Biochemist: The target is the Phage-Barnase-EndoU-ColicinE5/D-RelE like nuclease 2 domain-containing protein, possibly just one domain of it.

Target sequence: MNLPSFLPPFLNLDGDWCEVLDNLYKVFRRDFIERPLFYRACRVFCDSRKVDSDKEEAFWHLITKEQGGERLVDYGRAKRLPWIRPIIENSDRPEIKEWEYLEKGKKVRVYLWVEDHDYVVVLERKGNRCFLVTAYYVEGESTRRRLRRKYEKRL

Starting minibinder: MSKEIRRAIRKVKQAVRDNKLSEKAIEALLKVIQRARRRAGNDPVAIRLVNAAYRLVIRKLREAEERQ

Structure prediction before any mutation:
Amino acid sequence: MNLPSFLPPFLNLDGDWCEVLDNLYKVFRRDFIERPLFYRACRVFCDSRKVDSDKEEAFWHLITKEQGGERLVDYGRAKRLPWIRPIIENSDRPEIKEWEYLEKGKKVRVYLWVEDHDYVVVLERKGNRCFLVTAYYVEGESTRRRLRRKYEKRL
Amino acid sequence: MSKEIRRAIRKVKQAVRDNKLSEKAIEALLKVIQRARRRAGNDPVAIRLVNAAYRLVIRKLREAEERQ
């Protein structure tokens, strides 16, 4: 795989389950809690409410998918967790399709799409701050078409 | 160790014998393992068996990624 220079390799998910979860949480803490994160000049924050296992809602959101009301760790999301901060920090790079989109309710969302690697980070403008809404691996052509349509209708 | 955990581990072991599992099928096995891990609680025998099953599934997933 020919990754852009700013993307790290996938996180190694080998080992015992407890070790894997601990390593995921160390990355989350390092990238979103312990160090300030900026999208351009805008401070980025996430949902830091402590929930399951005394870990943040954003942590679980970034590594899981819901299925039938159950949150389960998703390998594709989990192994790419270390990509999110570099994508936000390198948003001006040509490998990143960057745009703003007006959602319902006058919410302005920022999309950062590494199209060649099917990964997208979504922020929401909140005055002088940006909220990390989600990040996910793009699965399937229908999702790609929806993202392209939003790009075509960008602000 | 509960019968649900034994079933989950058996299902995983049987499934990983298929040399042509898709990535999506392998990821579904990871979900089975996660449920089994929750049920294992602090049972050290169950935890060891679940961890062994997890290693099998991760190996298959890395193999499938190398084919892509």

Structural biologist: Every structure and outcome here reflects a computational prediction of the interface, not a laboratory measurement.

Biochemist: What does p.Arg55Tyr do to the binder?

Structural biologist: It is predicted to impair binding severely. Arg55, on helix 3, forms a salt bridge with Asp16 in a target loop. Tyrosine cannot supply that positive charge, which may explain why no reliable complex emerges. The starting design remains our template.

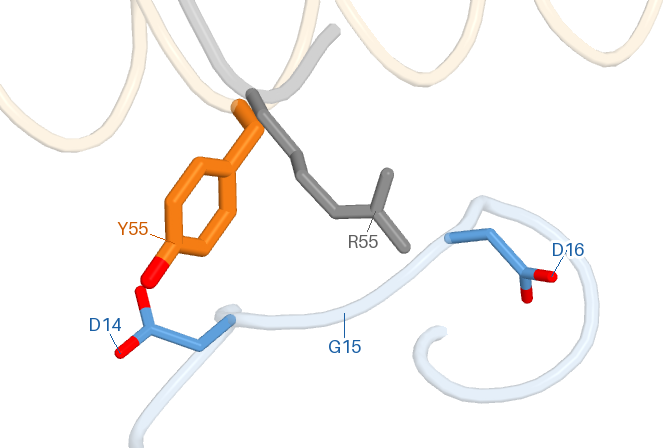
The p.Arg55Tyr site beside target Asp14, Gly15 and Asp16, with the old side chain gray, the new one orange and target residues blue. These views use one predicted model apiece and draw its polar contacts as dashes; only those that persist from model to model count as bonds in the text.

Biochemist: And p.Glu27Ala with p.Leu61Met?

Structural biologist: The pair is predicted to impair binding and is dropped. In the template, Glu27 on helix 2 only grazes target Tyr75, while Leu61 on helix 3 rests against it. Flexible methionine might fit that ring less snugly, but the variant's placement is uncertain, and either mutation could be responsible.

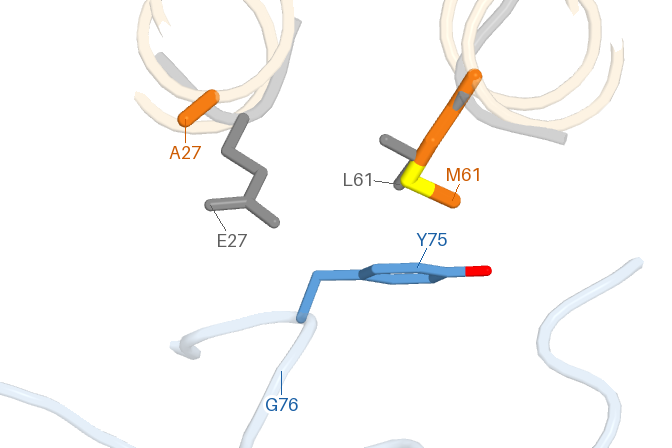
Mutations p.Leu61Met and p.Glu27Ala near target Tyr75 and Gly76.

Biochemist: How about p.Asn51Phe, p.Leu61Phe and p.Glu65Asp, all on helix 3?

Structural biologist: Together they are predicted to impair binding greatly. The template's Asn51 touches target Asp16 and hydrogen-bonds to the Trp17 backbone, Leu61 meets target Tyr75, and Glu65 pairs with target Lys79. Phenylalanine cannot make Asn51's hydrogen bond, though without a trustworthy pose that is only one possible cause.

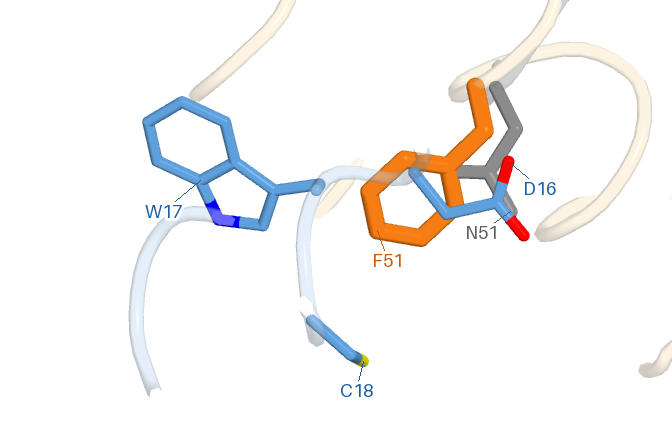
Mutation p.Asn51Phe, overlaid on the template's pose, by target Asp16, Trp17 and Cys18.

Biochemist: What follows from p.Gln34Val, p.Arg38Glu and p.Arg62Tyr?

Structural biologist: This set is predicted to impair binding sharply, leaving no dependable arrangement. Gln34 on helix 2 lies against target Trp17, Leu72 and Val73, hydrogen-bonding to the Val73 backbone. Arg38 and Arg62 form salt bridges with target Glu70 and Asp14, respectively. Reversing one charge and removing the other plausibly suits these acidic partners poorly.

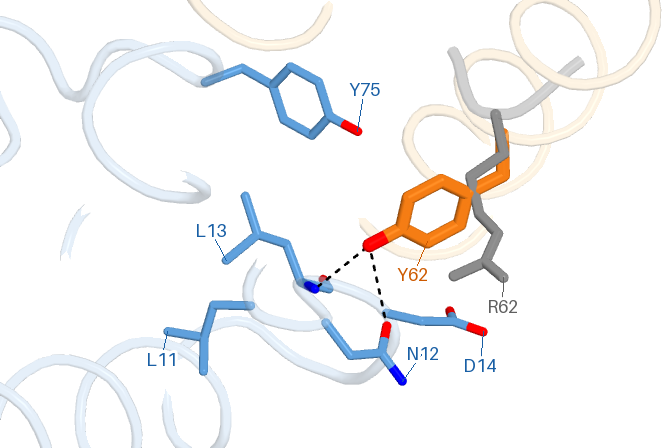
Mutation p.Arg62Tyr near target Leu13, Asp14 and Tyr75.

Biochemist: What about p.Arg37Leu plus p.Tyr54Leu?

Structural biologist: That variant is predicted to impair binding heavily. Arg37 on helix 2 and Tyr54 on helix 3 both lean on target Trp17. Tyr54 also contacts target Gly15 and Val20 and hydrogen-bonds to the Leu13 backbone. Leucine lacks its ring and hydroxyl, but the variant finds no clear pose, and the two effects cannot be separated.

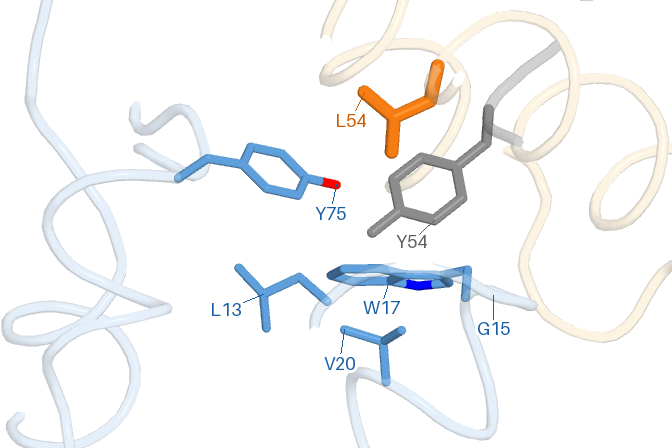
Mutation p.Tyr54Leu among target Leu13, Gly15, Trp17 and Val20.

Biochemist: And combining p.Gln34Met, p.Asn51Lys and p.Arg62His?

Structural biologist: The combination is predicted to impair binding badly. It puts at risk the template's hydrogen bonds to the target backbone at Val73 and Trp17, while mostly neutral histidine is a poor substitute opposite target Asp14. With the docking unresolved, no single cause stands out.

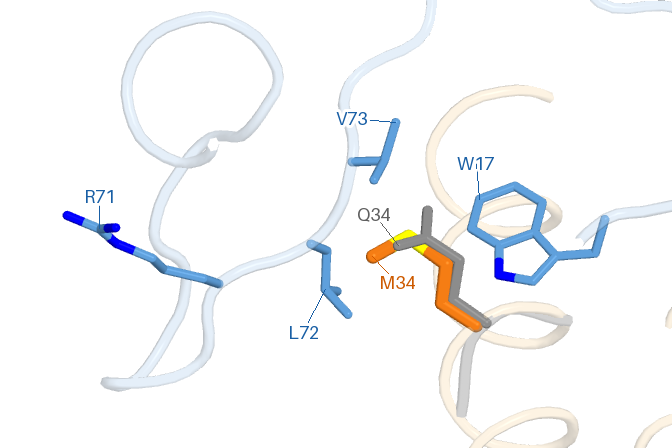
Mutation p.Gln34Met, laid onto the template's pose, near target Trp17, Leu72 and Val73.

Biochemist: How do p.Glu27Ala, p.Tyr54Gln and p.Leu61Phe fare?

Structural biologist: They too are predicted to impair binding by a wide margin, and no convincing complex forms. Glutamine removes the ring lying against target Trp17, and the other mutations alter residues beside target Tyr75. Either patch could suffer.

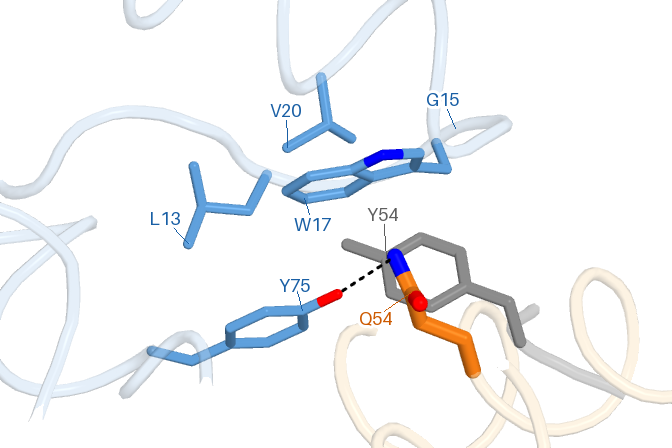
Mutation p.Tyr54Gln with target Leu13, Trp17, Val20 and Tyr75.

Biochemist: What happens with p.Arg55Lys?

Structural biologist: It is predicted to leave binding essentially unchanged. Lysine keeps the salt bridge with target Asp16 and adds contact with Gly15. Set beside the tyrosine result, this suggests that positive charge is what matters here. The template keeps Arg55.

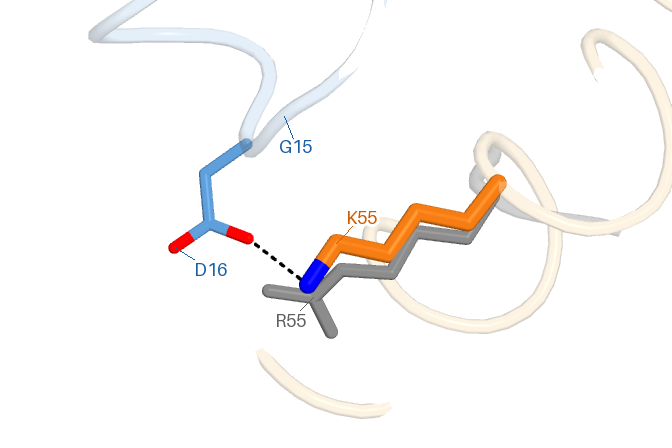
Mutation p.Arg55Lys beside target Gly15 and Asp16.

Biochemist: And p.Tyr54Thr alone?

Structural biologist: By itself it is predicted to impair binding drastically, with no credible pose. Threonine has a hydroxyl, but is probably too short to reach the target's Leu13 backbone or cover Gly15, Trp17 and Val20 as tyrosine does. This variant isolates the importance of position 54.

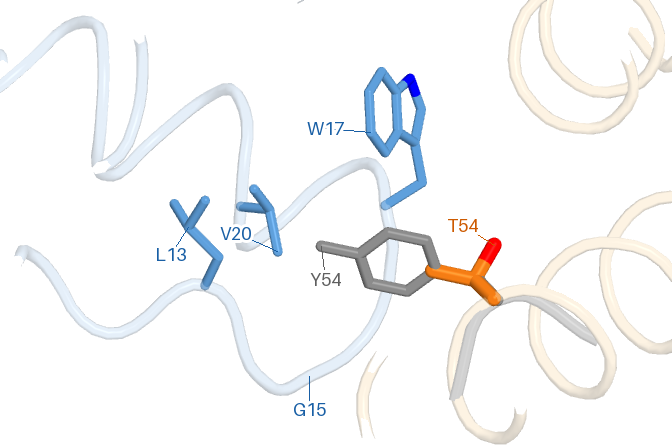
Mutation p.Tyr54Thr, superposed on the template's pose, facing target Leu13, Gly15, Trp17 and Val20.

Biochemist: What comes of p.Gln34Phe with p.Arg38Lys?

Structural biologist: These are predicted to improve binding substantially, and the variant becomes the template. Phe34 packs against target Trp17 and Val73, giving up glutamine's hydrogen bond and Leu72 contact. Lys38 retains arginine's hydrogen bond to the target's Arg71 backbone but loses the Glu70 salt bridge.

Elsewhere, binder Arg35 gains contact with target Leu72, and Ile58 with target Asp14. The binder's Lys31 loses target Leu72, Tyr54 loses target Val20, and Asn51 loses its backbone hydrogen bond. Covering a hydrophobic patch with a ring may outweigh those losses, though neither mutation is tested alone.

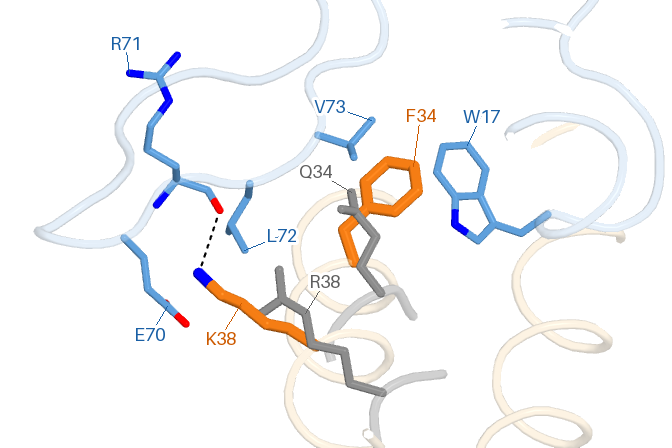
Mutations p.Gln34Phe and p.Arg38Lys against target Trp17, Glu70, Arg71 and Val73.

Biochemist: From there, what about p.Phe34Ser, p.Arg35Lys and p.Tyr54Leu?

Structural biologist: The trio is predicted to impair binding severely, and the binder has no settled position. Both rings against target Trp17 disappear, a likely cause. Lysine conserves the charge Arg35 presents to target Glu70, but its own effect is unknown.

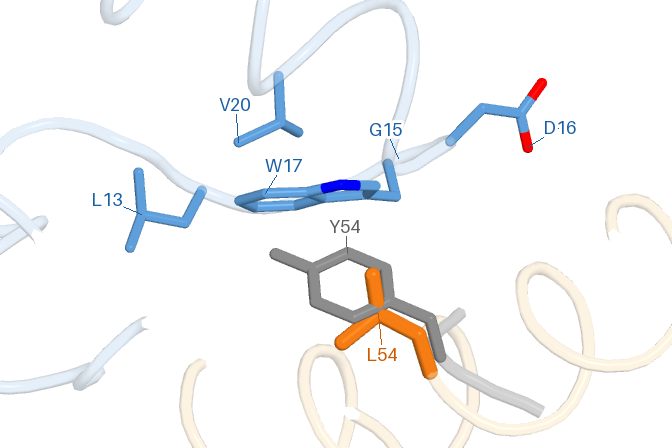
Mutation p.Tyr54Leu, placed on the template's pose, near target Leu13, Gly15 and Trp17.

Biochemist: And p.Arg37Phe?

Structural biologist: This single mutation is predicted to improve binding greatly and joins the template. Like arginine, phenylalanine contacts target Trp17, but a rigid, nonpolar ring probably complements the indole better. Binder Lys31 regains target Leu72, and Asn51 its hydrogen bond to the Trp17 backbone, while Lys31 and Arg62 lose packing against target Gln67 and Asp14, respectively.

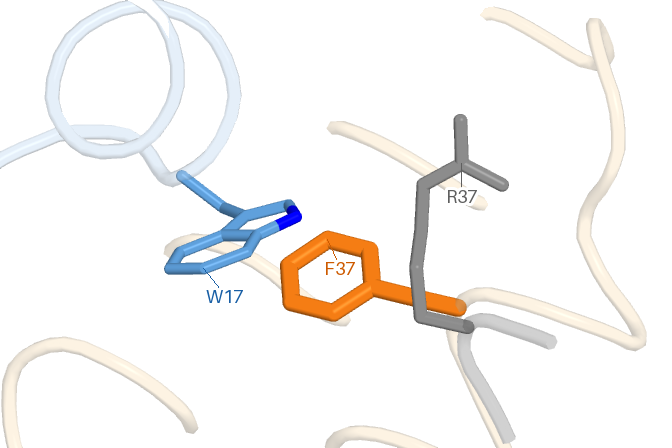
Mutation p.Arg37Phe next to target Trp17.

Biochemist: What is the effect of p.Leu30Met, p.Lys38Asp and p.Tyr54Arg?

Structural biologist: They are predicted to impair binding profoundly. In the template, Leu30 on helix 2 packs against target Tyr75, and Lys38 donates a hydrogen bond to the target backbone, which aspartate cannot do. Losing Tyr54's ring might suffice, but the geometry is too uncertain to tell.

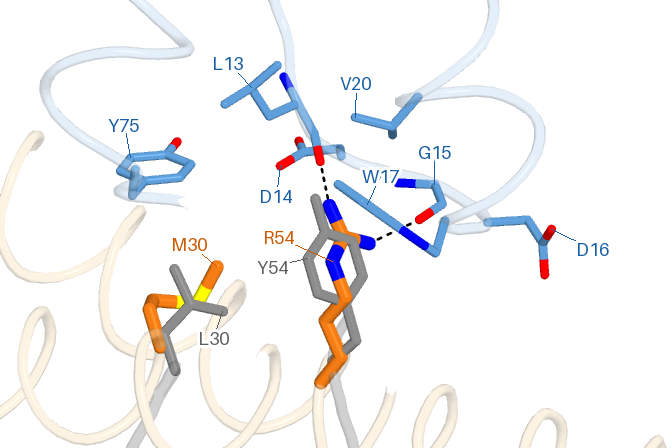
Mutations p.Tyr54Arg and p.Leu30Met near target Leu13, Trp17 and Tyr75.

Biochemist: How about p.Asn51Gln, p.Tyr54Asn and p.Glu65Tyr?

Structural biologist: This variant is predicted to impair binding strongly and yields no reliable structure of the complex. It lengthens the hydrogen-bonding side chain at 51, removes the ring at 54, and neutralizes Glu65, which pairs with target Lys79 and now hydrogen-bonds to Tyr75. Any of these could contribute.

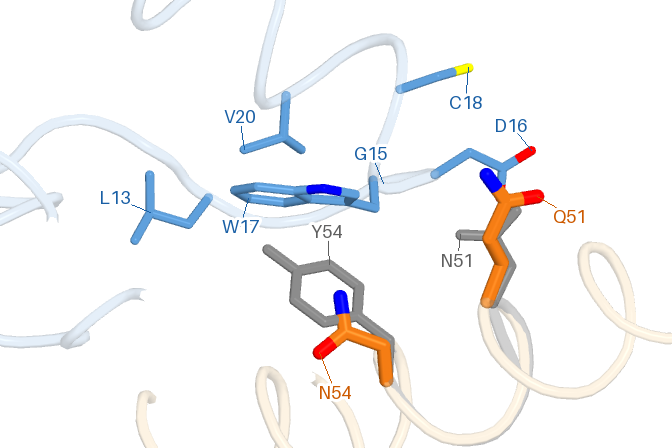
Mutations p.Asn51Gln and p.Tyr54Asn, overlaid on the template's pose, by target Leu13, Asp16 and Trp17.

Biochemist: And p.Ala28Glu, p.Lys31Arg and p.Glu65Asp?

Structural biologist: Jointly they are predicted to improve binding, and all enter the template. Arg31 on helix 2 keeps lysine's contacts with target Gln67 and Leu72, adding packing and a backbone hydrogen bond at Gln67 and a salt bridge with Glu70. Its branched, charged tip plausibly serves several partners at once.

Asp65 preserves the links to target Tyr75 and Lys79 and adds Phe10. Glu28 just brushes target Gln67, where alanine made no steady contact, and Arg62 again packs against target Asp14. The credit cannot be divided.

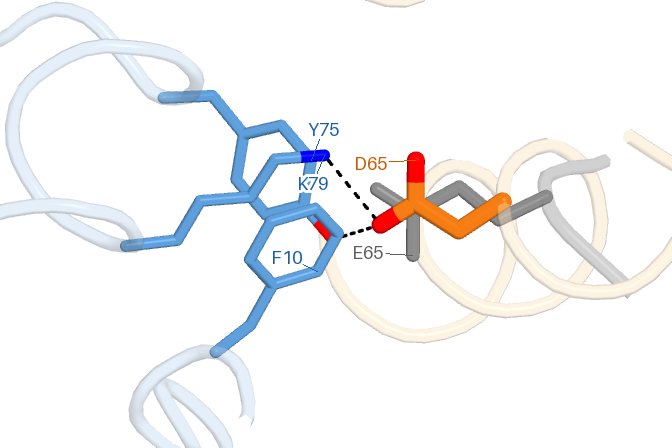
Mutation p.Glu65Asp with target Phe10, Tyr75 and Lys79.

Biochemist: What does p.Val32Ala do?

Structural biologist: It is predicted to impair binding, so Val32 stays. Neither side chain at this helix 2 position steadily touches the target, so the contacts do not explain the result.

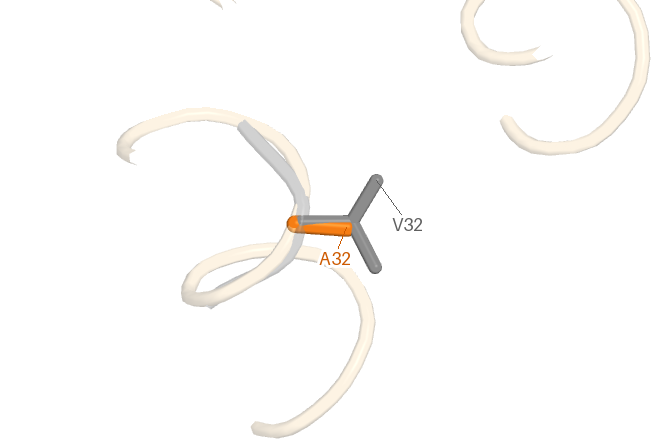
Mutation p.Val32Ala, with no target residue close enough to draw.

Biochemist: And p.Phe37Ile, p.Tyr54Phe and p.Arg62Asp?

Structural biologist: The set is predicted to impair binding and is not kept, although the binder still docks. Ile37 maintains contact with target Trp17. Phe54 keeps target Gly15 and Trp17 and gains Val20, but cannot hydrogen-bond to Leu13. Asp62 trades the salt bridge with target Asp14 for hydrogen bonds to Tyr75. Binder Arg59 now touches target Asp14, while Asp65 loses Tyr75. No other replacement for Tyr54 retains a defined pose, suggesting that the ring matters most there.

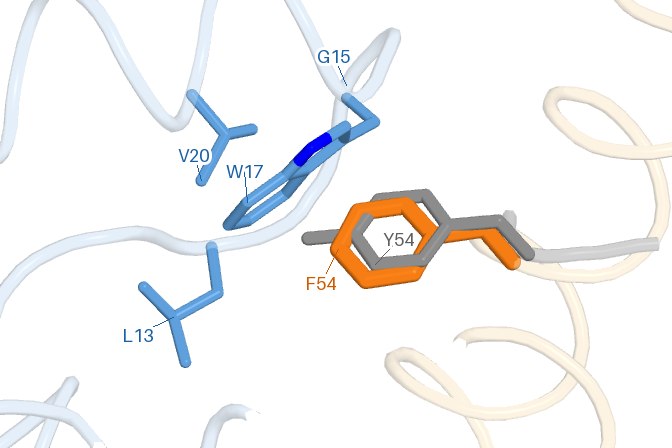
Mutation p.Tyr54Phe among target Leu13, Gly15, Trp17 and Val20.

Biochemist: Which design is best overall?

Structural biologist: The template carrying p.Ala28Glu, p.Lys31Arg, p.Gln34Phe, p.Arg37Phe, p.Arg38Lys and p.Glu65Asp. It is predicted to bind far better than the start, with a confidently modelled interface.

Its sequence: MSKEIRRAIRKVKQAVRDNKLSEKAIEELLRVIFRAFKRAGNDPVAIRLVNAAYRLVIRKLREADERQ

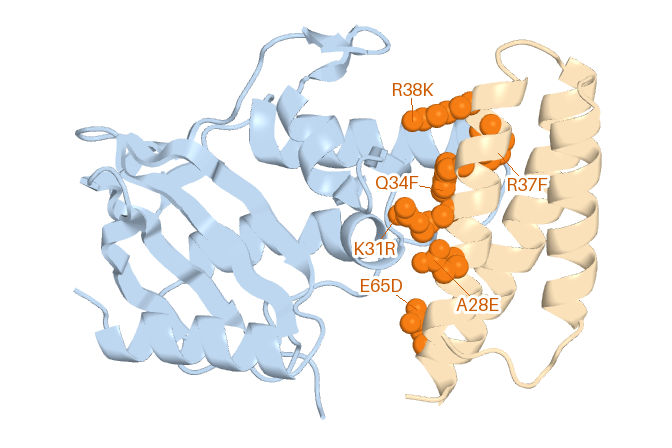
The whole final complex, with the target pale blue, the binder pale orange and side chains that differ from the start as orange spheres.

Biochemist: So what does this target want from a binder?

Structural biologist: The predictions favor aromatic rings around target Trp17, from binder Phe34, Phe37 and Tyr54, and aliphatic packing against target Tyr75, from Leu30, Ile58 and Leu61. They favor positive side chains facing the target's acids: Arg31 and Arg35 at Glu70, arginine or lysine at 55 for Asp16, and Arg62 at Asp14. An acid at 65 meets target Lys79, while binder Asn51 and Tyr54 hydrogen-bond to the target's loop and adjoining backbone.

They argue against removing the ring at 54 or the charge at 55 and, less directly, against acids at 38 or 62. Trimming Val32 is also disfavored, even though it makes no steady contact with the target.